Target, a polymer-forming cytoskeletal protein from bacteria (possibly one domain of it): MLMRKDKLKADDIVGMLGNGTTFEGVLKFTGTVRIDGVFTGEVDADGVVIIGDTAKVNAQIHADTIIIHGEMHGEVHADKSLQLKAGGKLFGNVKTSSLVIENGVIFDGHCQMVREERRPLSAVEPLPQVSGNS
Starting binder, an 80-residue minibinder: SFEERVERALRALMELVRRARRLSAEEMAAEVERILRRYLRPGEVDPYEADGAIYYGIPGPVPINIEYRPGAKLVIRARQ

Predicted complex (target, then binder):
Amino acid sequence: MLMRKDKLKADDIVGMLGNGTTFEGVLKFTGTVRIDGVFTGEVDADGVVIIGDTAKVNAQIHADTIIIHGEMHGEVHADKSLQLKAGGKLFGNVKTSSLVIENGVIFDGHCQMVREERRPLSAVEPLPQVSGNS
Amino acid sequence: SFEERVERALRALMELVRRARRLSAEEMAAEVERILRRYLRPGEVDPYEADGAIYYGIPGPVPINIEYRPGAKLVIRARQ
Repeated sequence: MLMRKDKLKADDIVGMLGNGTTFEGVLKFTGTVRIDGVFTGEVDADGVVIIGDTAKVNAQIHADTIIIHGEMHGEVHADKSLQLKAGGKLFGNVKTSSLVIENGVIFDGHCQMVREERRPLSAVEPLPQVSGNS
Repeated sequence: SFEERVERALRALMELVRRARRLSAEEMAAEVERILRRYLRPGEVDPYEADGAIYYGIPGPVPINIEYRPGAKLVIRARQ
């Protein structure tokens, strides 16, 4: 089966929630989405989520790579890499195989490191629940 | 459990990174080591230096490598 090349551009931005926007809901996509506005809900992506420096996000996010320049609250599952850039703030729990943290980042939460090599248990299921009973 | 102690160590490293801009490279490296020693036993951490960075190997069910590049960033990876 041939790959459908005309529709798959892994590095292309397929969506943008600009500064000044507000969205509540579920965002599912393949490719790259940049969020610069206010977002509440869930993100499930085959690709990259970029949380810009003006963003305020309260969400559960599952993606391959998550890059955080802005303010993020909630649960983050980055299959390949979570990158916390200078100025970034993350309040919540993380599950990832690679965590890159620039100096001065605020991260308040738990980090669970998982091996990507053992990852292909079929695309998993819901983000690991933070035990609310802790 | 060992996994819980690793998670606590990583949490403490994240809190340290918050203060990193106020620390010299030497102070940051010392603090990283102090945190790892607080939560992990000597046989649970395998430190070495290369190319201006300090590395800490943490064996276990999910092996972890921590890289600190003074003055820049902290990188934590589960081994592939």

The site is the C-terminal part of the target, mostly strands. Its greasy residues are Leu99, Val100, Ile101, Phe107, Met113 and Val114, and its polar or charged ones include Ser98, Glu102, Asp108, His110 and Arg115. The starting binder met it with three pieces. Strand 4 ran alongside the target's 97–103 stretch, with Ala72, Leu74, Ile76 and Ala78 forming backbone-to-backbone hydrogen bonds to Asn103, Ile101, Leu99 and Ser97. Helix 1 laid Met14 and Val17 over the greasy patch, and the loop at Pro61 and Val62 reached the target's far end.

All the structures and binding outcomes below were computed, not measured. Whether any of these designs really binds is unknown. Each round is compared with the baseline, the best design up to that point.

### Round 1: E7F and A78P

This pair of swaps was strongly disfavored by the calculation, and the baseline stayed as it was. Glu7, on helix 1, had no lasting contact with the target. Ala78, near the end of strand 4, had a backbone hydrogen bond to the target's Ser97 and lay against Ser97, Met113 and Val114. With both swaps in place, the model no longer placed the binder reliably, so there are no new contacts to compare. Proline is rigid and tends to disrupt strands, which may be part of the reason, but the round can't separate it from E7F.

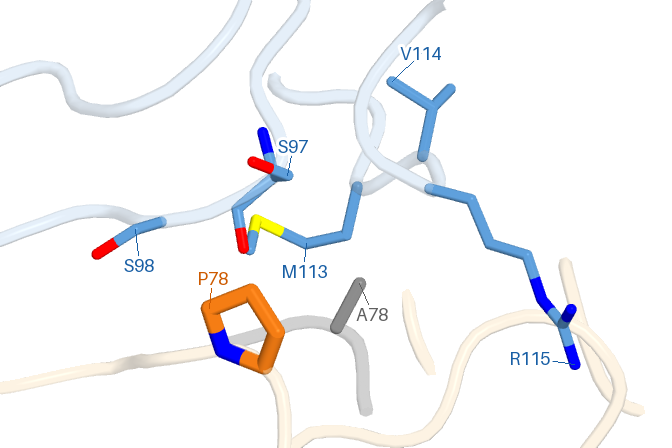
Close-up of A78P, with the old side chain in gray, the new one in orange and the target's Ser97, Ser98, Met113, Val114 and Arg115 in blue. Here and below, any dashes link polar atoms that lie close in one sampled model; a bond that most other predictions lack is treated as absent in the text.

### Round 2: V62A and I76V

Predicted binding was far weaker with these two swaps, and neither was kept. Val62, in the loop, had rested on the target's Val114. Ile76, in the middle of strand 4, had paired with Leu99 through its backbone while its side chain covered Leu99 and Met113. Again the variant had no dependable predicted pose. Both swaps trimmed greasy side chains, so lost burial is a plausible cause, though the round doesn't show which position mattered more.

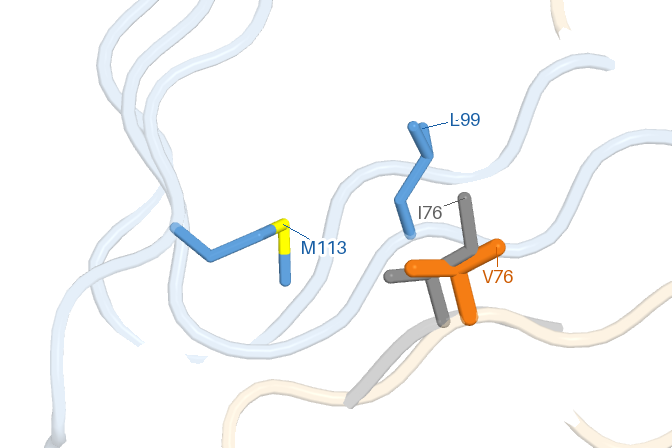
Close-up of I76V, with the variant laid onto the earlier design's pose, beside the target's Leu99 and Met113.

### Round 3: K73A

Predicted affinity was far higher with this single swap, and K73A became part of the baseline. Lys73, on strand 4, had only grazed the target's Val100, Ile101, Glu102 and Asn103. Ala73 sat against Glu102 instead. Elsewhere, the binder's Arg18 formed a salt bridge with the target's Asp108, while Val17 lost a backbone hydrogen bond to Gly104, Arg18 lost its contact with Ile106 and Ala20 lost its contact with Asn103.

On charge alone, a lysine near Glu102 looks sensible. One reading is that the long side chain cost more than it gave at this spot.

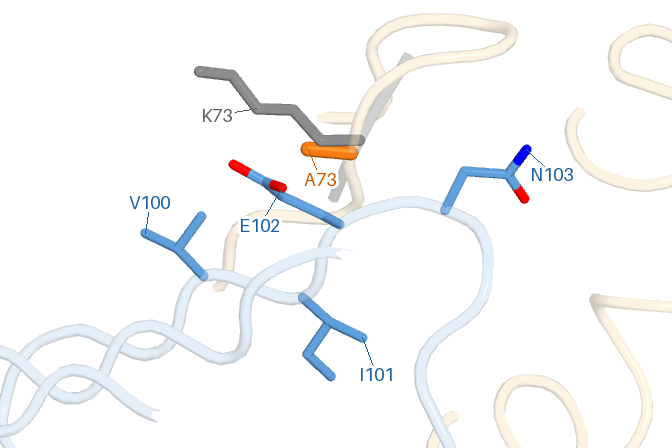
Close-up of K73A beside the target's Val100, Ile101, Glu102 and Asn103.

### Round 4: V62D and I64L

The calculation favored this pair, a plain gain rather than a huge one, and both swaps were carried forward. By this point Val62 had only a marginal contact with the target's Arg115, and Ile64, on strand 3, was just as marginal against Met113. Asp62 formed a salt bridge with Arg115, and Leu64 settled onto Met113. Met14 also picked up Cys111, while Ala78 let go of Met113.

Opposite charges at 62 and a better greasy contact at 64 both make sense as reasons, but the swaps came together, so the credit can't be divided.

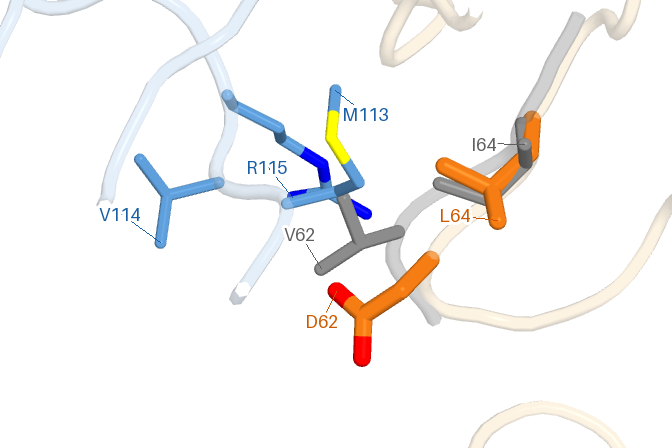
Close-up of V62D and I64L beside the target's Met113, Val114 and Arg115.

### Round 5: R11Q

This swap left predicted binding about where it was, so the baseline kept its arginine. Arg11, on helix 1, had a hydrogen bond to the target's His110. Gln11 kept a hydrogen bond to His110, lay against it as well, and added a side-chain hydrogen bond to the backbone of Cys111. On paper that is a richer set of contacts, yet it brought no predicted gain. Both side chains are polar and can hydrogen-bond, which may be why they came out alike.

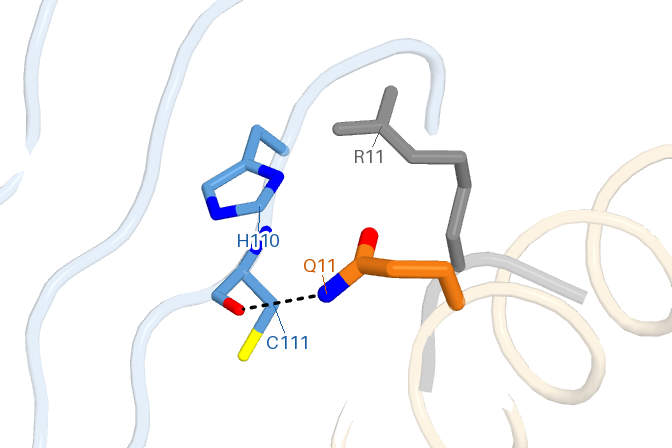
Close-up of R11Q beside the target's His110 and Cys111.

### Round 6: M14F

Predicted binding was weaker with phenylalanine here, and the baseline stayed. Met14 faces the target from helix 1, where it touched Leu99, Ile101, Phe107 and Cys111. Phe14 kept three of those but lost Ile101. Phenylalanine is greasy too, but bulkier and stiffer than methionine, so it may have fitted the same pocket less well.

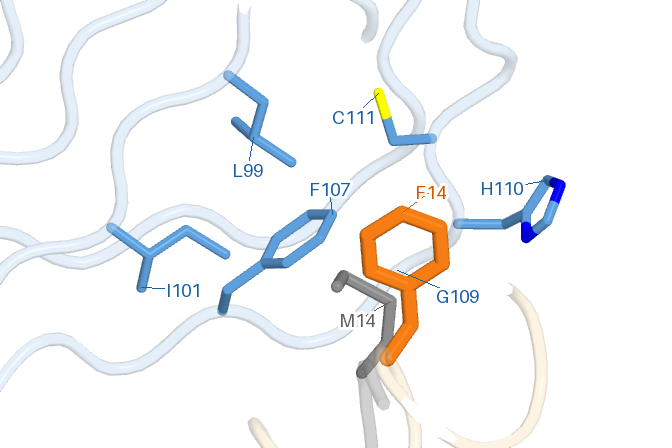
Close-up of M14F beside the target's Leu99, Ile101, Phe107, Gly109, His110 and Cys111.

### Round 7: M14I

Isoleucine at the same position was also disfavored, and it was not kept. Of Met14's four partners on the target, Ile14 held only Phe107. The binder's Ile76 did gain contact with Leu99, but that evidently didn't make up the difference. Isoleucine is shorter than methionine, so reduced reach is a reasonable guess.

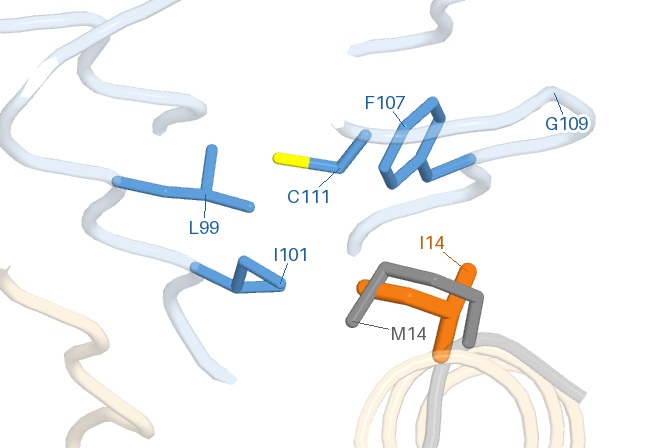
Close-up of M14I beside the target's Leu99, Ile101, Phe107, Gly109 and Cys111.

### Round 8: M14I and A72G

Predicted affinity was lower for this pair too, and the baseline held. Ile14 touched Ile101 and Phe107 this time, still short of Met14's four partners. Gly72, at the start of the paired stretch of strand 4, kept Ala72's backbone hydrogen bond to the target's Asn103. Val17 and Ala20 both gained contact with Asn103, and Val17 also regained its backbone hydrogen bond to Gly104. Those gains did not rescue the design. The shorter side chain at 14 fits the result, but this round alone says little about glycine at 72.

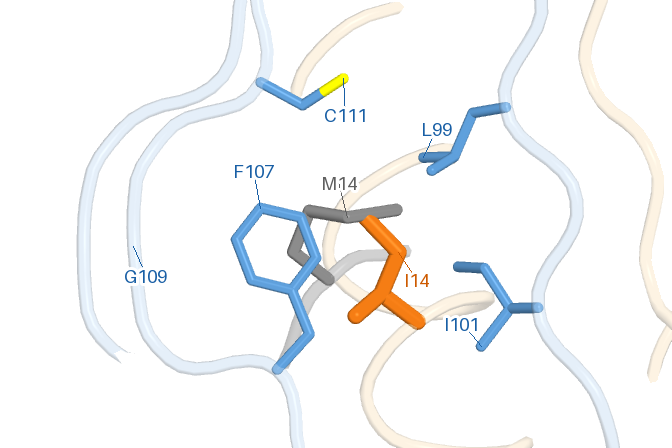
Close-up of M14I, as modelled together with A72G, beside the target's Leu99, Ile101, Phe107, Gly109 and Cys111.

### Round 9: V75I and A78L

The calculation saw no real difference here, and the baseline was unchanged. Val75, on strand 4, lay against the target's Val100, and Ile75 did the same. Ala78 kept its backbone hydrogen bond to Ser97 when it became Leu78, whose larger side chain also spread over Met113, Val114 and Arg115. The extra greasy contact didn't translate into stronger predicted binding, and the contacts don't say why.

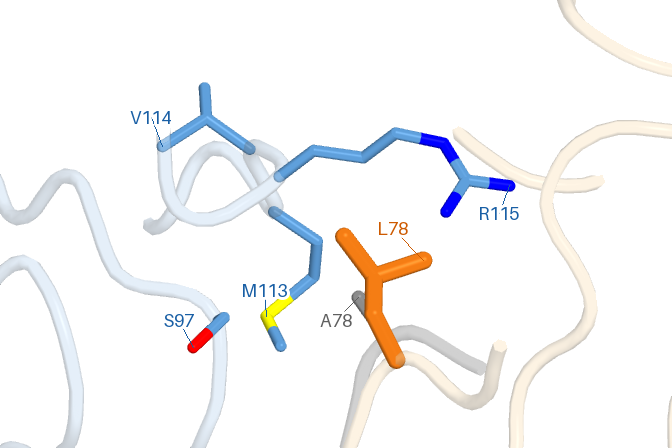
Close-up of A78L beside the target's Ser97, Met113, Val114 and Arg115.

### Round 10: V17T and V75L

This pair made predicted binding far weaker, and neither swap was kept. The listed contacts hardly moved: position 17, on helix 1, still touched the target's Ile101, and position 75 still touched Val100. Threonine is more polar than valine, a poorer match for a greasy neighbor like Ile101, so V17T may have contributed. V75L can't be ruled out as the cause.

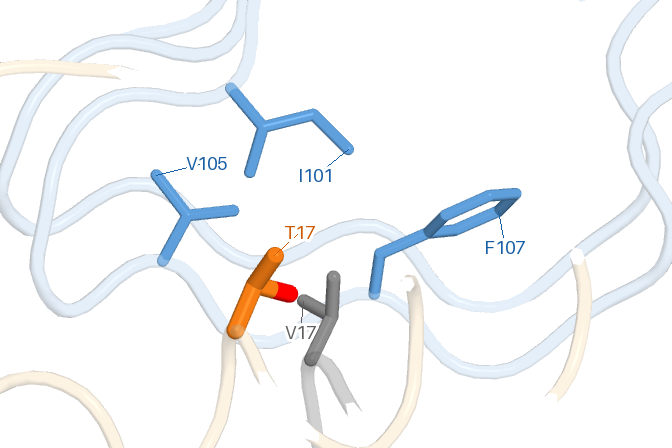
Close-up of V17T beside the target's Ile101, Val105 and Phe107.

### Round 11: A72G

On its own, this swap was heavily disfavored, and alanine stayed. The backbone hydrogen bond between position 72 and the target's Asn103 was there before and after, so the contacts don't explain the drop. Glycine is the most flexible residue, and a looser strand is a possible cause.

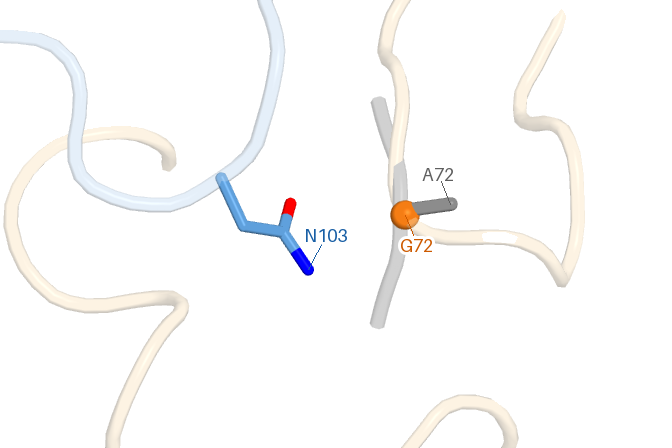
Close-up of A72G beside the target's Asn103.

### Round 12: R77H and R79Q

Predicted affinity was essentially unchanged, and both arginines stayed in the baseline. Arg77, on strand 4, had a hydrogen bond to the target's Ser98 and lay against it. His77 only brushed Ser98, Ser97 and Met113. At 79, in the tail, both arginine and glutamine had just a glancing contact with Arg115. The interaction with Ser98 seems to have counted for little, at least in this pairing.

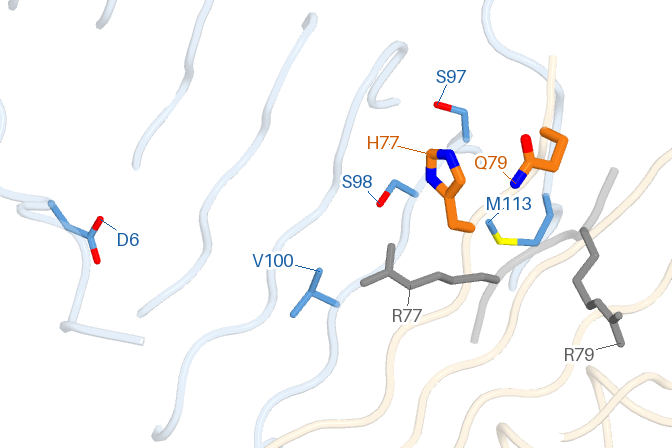
Close-up of R77H and R79Q beside the target's Asp6, Ser97, Ser98, Val100 and Met113.

### Round 13: Q80N

The outcome was level with the baseline, which was kept. Residue 80 is the last one in the binder, and neither Gln80 nor Asn80 had a lasting contact with the target. A small change between two similar polar side chains, away from the interface, would be expected to do little.

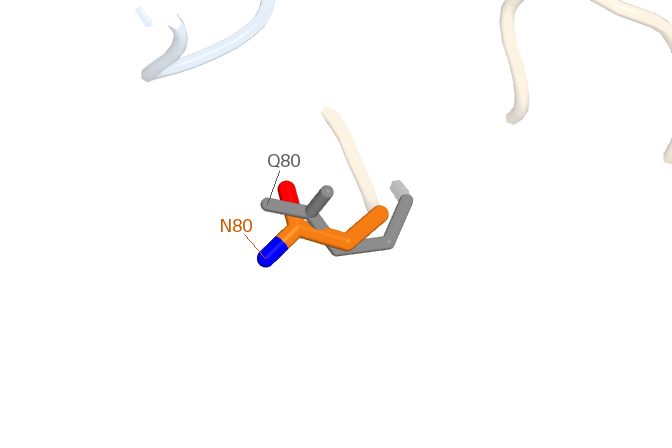
Close-up of Q80N, where no target residue is close enough to be drawn.

### Round 14: A73K

Putting the lysine back was strongly disfavored, so Ala73 remained. Both residues were modelled against the target's Glu102, so the contact list doesn't show the cause. The result does mirror round 3, now with Asp62 and Leu64 present, and again suggests that a long side chain is a burden here despite the opposite charge nearby.

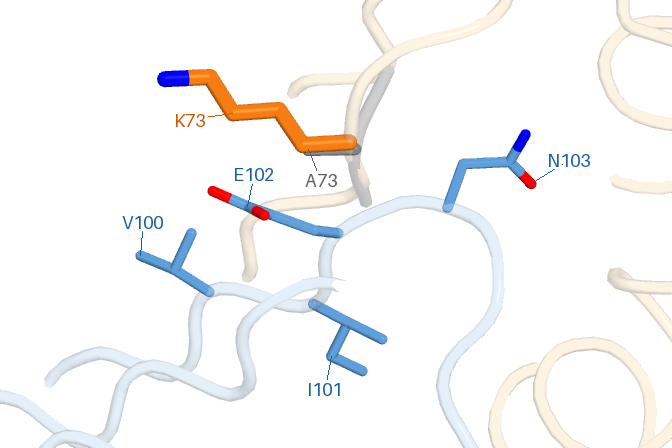
Close-up of A73K beside the target's Val100, Ile101, Glu102 and Asn103.

### Round 15: A78Y and R79Y

Predicted binding was much weaker with two tyrosines, and the baseline stayed. Tyr78 kept the backbone hydrogen bond to Ser97 and reached Met113, Val114 and Arg115, while Tyr79 had no lasting contact. The losses were elsewhere: Met14 came away from Ile101 and Phe107, and Leu64 from Met113. Perhaps the added bulk shifted the binder and cost it core contacts, though the two swaps can't be told apart.

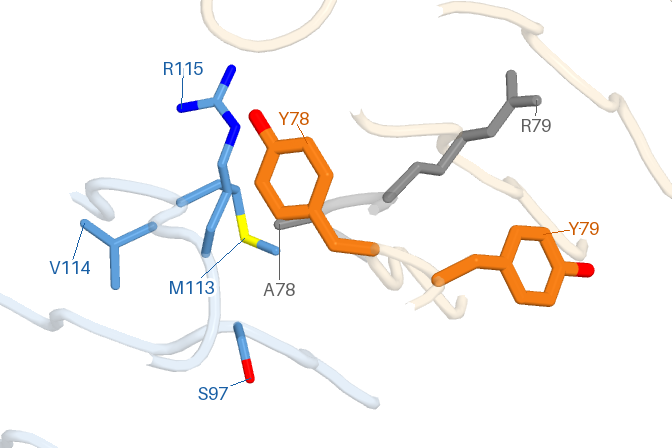
Close-up of A78Y and R79Y beside the target's Ser97, Met113, Val114 and Arg115.

### Round 16: V75A

The calculation came out heavily against this swap, and valine was retained. Ala75 still touched the target's Val100, and Arg18 gained contact with Asp108. Alanine is smaller and covers less greasy surface, which is the likeliest reason for the drop.

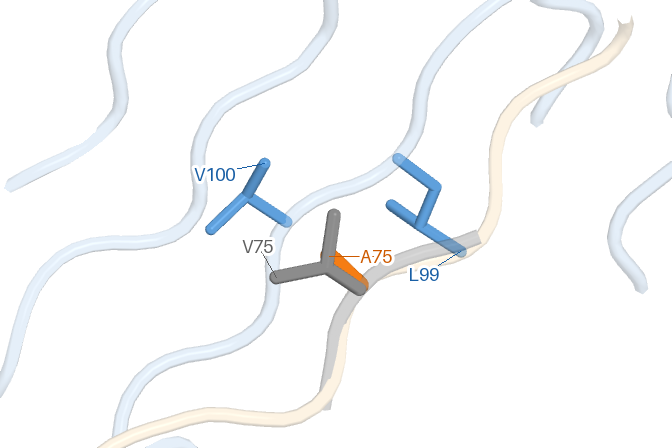
Close-up of V75A, with the old binder laid onto the new pose, beside the target's Leu99 and Val100.

### Round 17: P61Q and I76M

Predicted affinity was far lower for this pair, and the baseline was left alone. Pro61, in the loop, had a backbone hydrogen bond to the target's Arg115. Ile76 had its backbone pairing with Leu99 and its side chain on Met113. The variant had no trustworthy predicted pose, so its contacts can't be compared. Methionine is greasy but more flexible than isoleucine, which may suit a strand less well, and P61Q may share the blame.

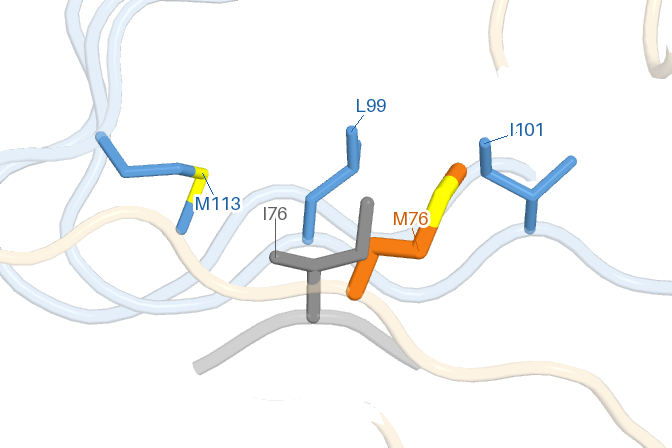
Close-up of I76M, with the variant laid onto the earlier design's pose, beside the target's Leu99, Ile101 and Met113.

### Where it ended up

The best design overall was the one from round 4, carrying K73A, V62D and I64L. Its predicted binding was far stronger than the start's, with a confidently modelled interface.

Final binder: SFEERVERALRALMELVRRARRLSAEEMAAEVERILRRYLRPGEVDPYEADGAIYYGIPGPDPLNIEYRPGAALVIRARQ

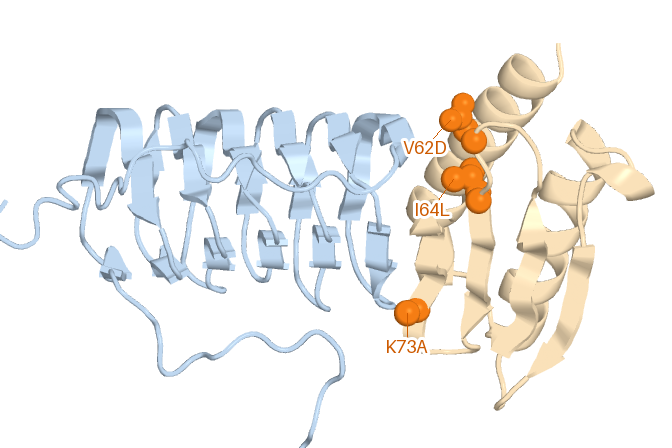
The whole final complex, with the target in pale blue, the binder in pale orange and the side chains that differ from the start as orange spheres.

### What this target wants from a binder

The predictions favor a strand laid along the target's 97–103 stretch, with backbone pairing from positions 72, 74, 76 and 78, and a helix covering the greasy patch beside it. Keeping those hydrogen bonds isn't enough, since A72G kept its own and still fared far worse alone.

At 14, they favor methionine, which reaches Leu99, Ile101, Phe107 and Cys111; phenylalanine and isoleucine both did worse. At 73, they favor small alanine over lysine, tested in both directions. At 75, valine beat alanine clearly; isoleucine was tolerated alongside A78L, and leucine appeared only in a failing pair. Ile76 looks worth keeping, though valine and methionine were each tried only with a second swap. The same caution applies to Val17 and Pro61.

Toward the target's far end, an acid at 62 facing Arg115 and a leucine at 64 facing Met113 were favored as a pair. Position 78 accepted leucine alongside V75I, but proline and tyrosine each featured in pairs that did far worse. Position 11 took either arginine or glutamine, and the changes tried at 77, 79 and 80 in rounds 12 and 13 made little difference.

What to avoid, on these predictions, is a long charged side chain at 73, glycine at 72, and trimming the greasy contact at 75. Extra contacts are also a poor guide by themselves: R11Q and the V75I and A78L pair both added some without any predicted gain.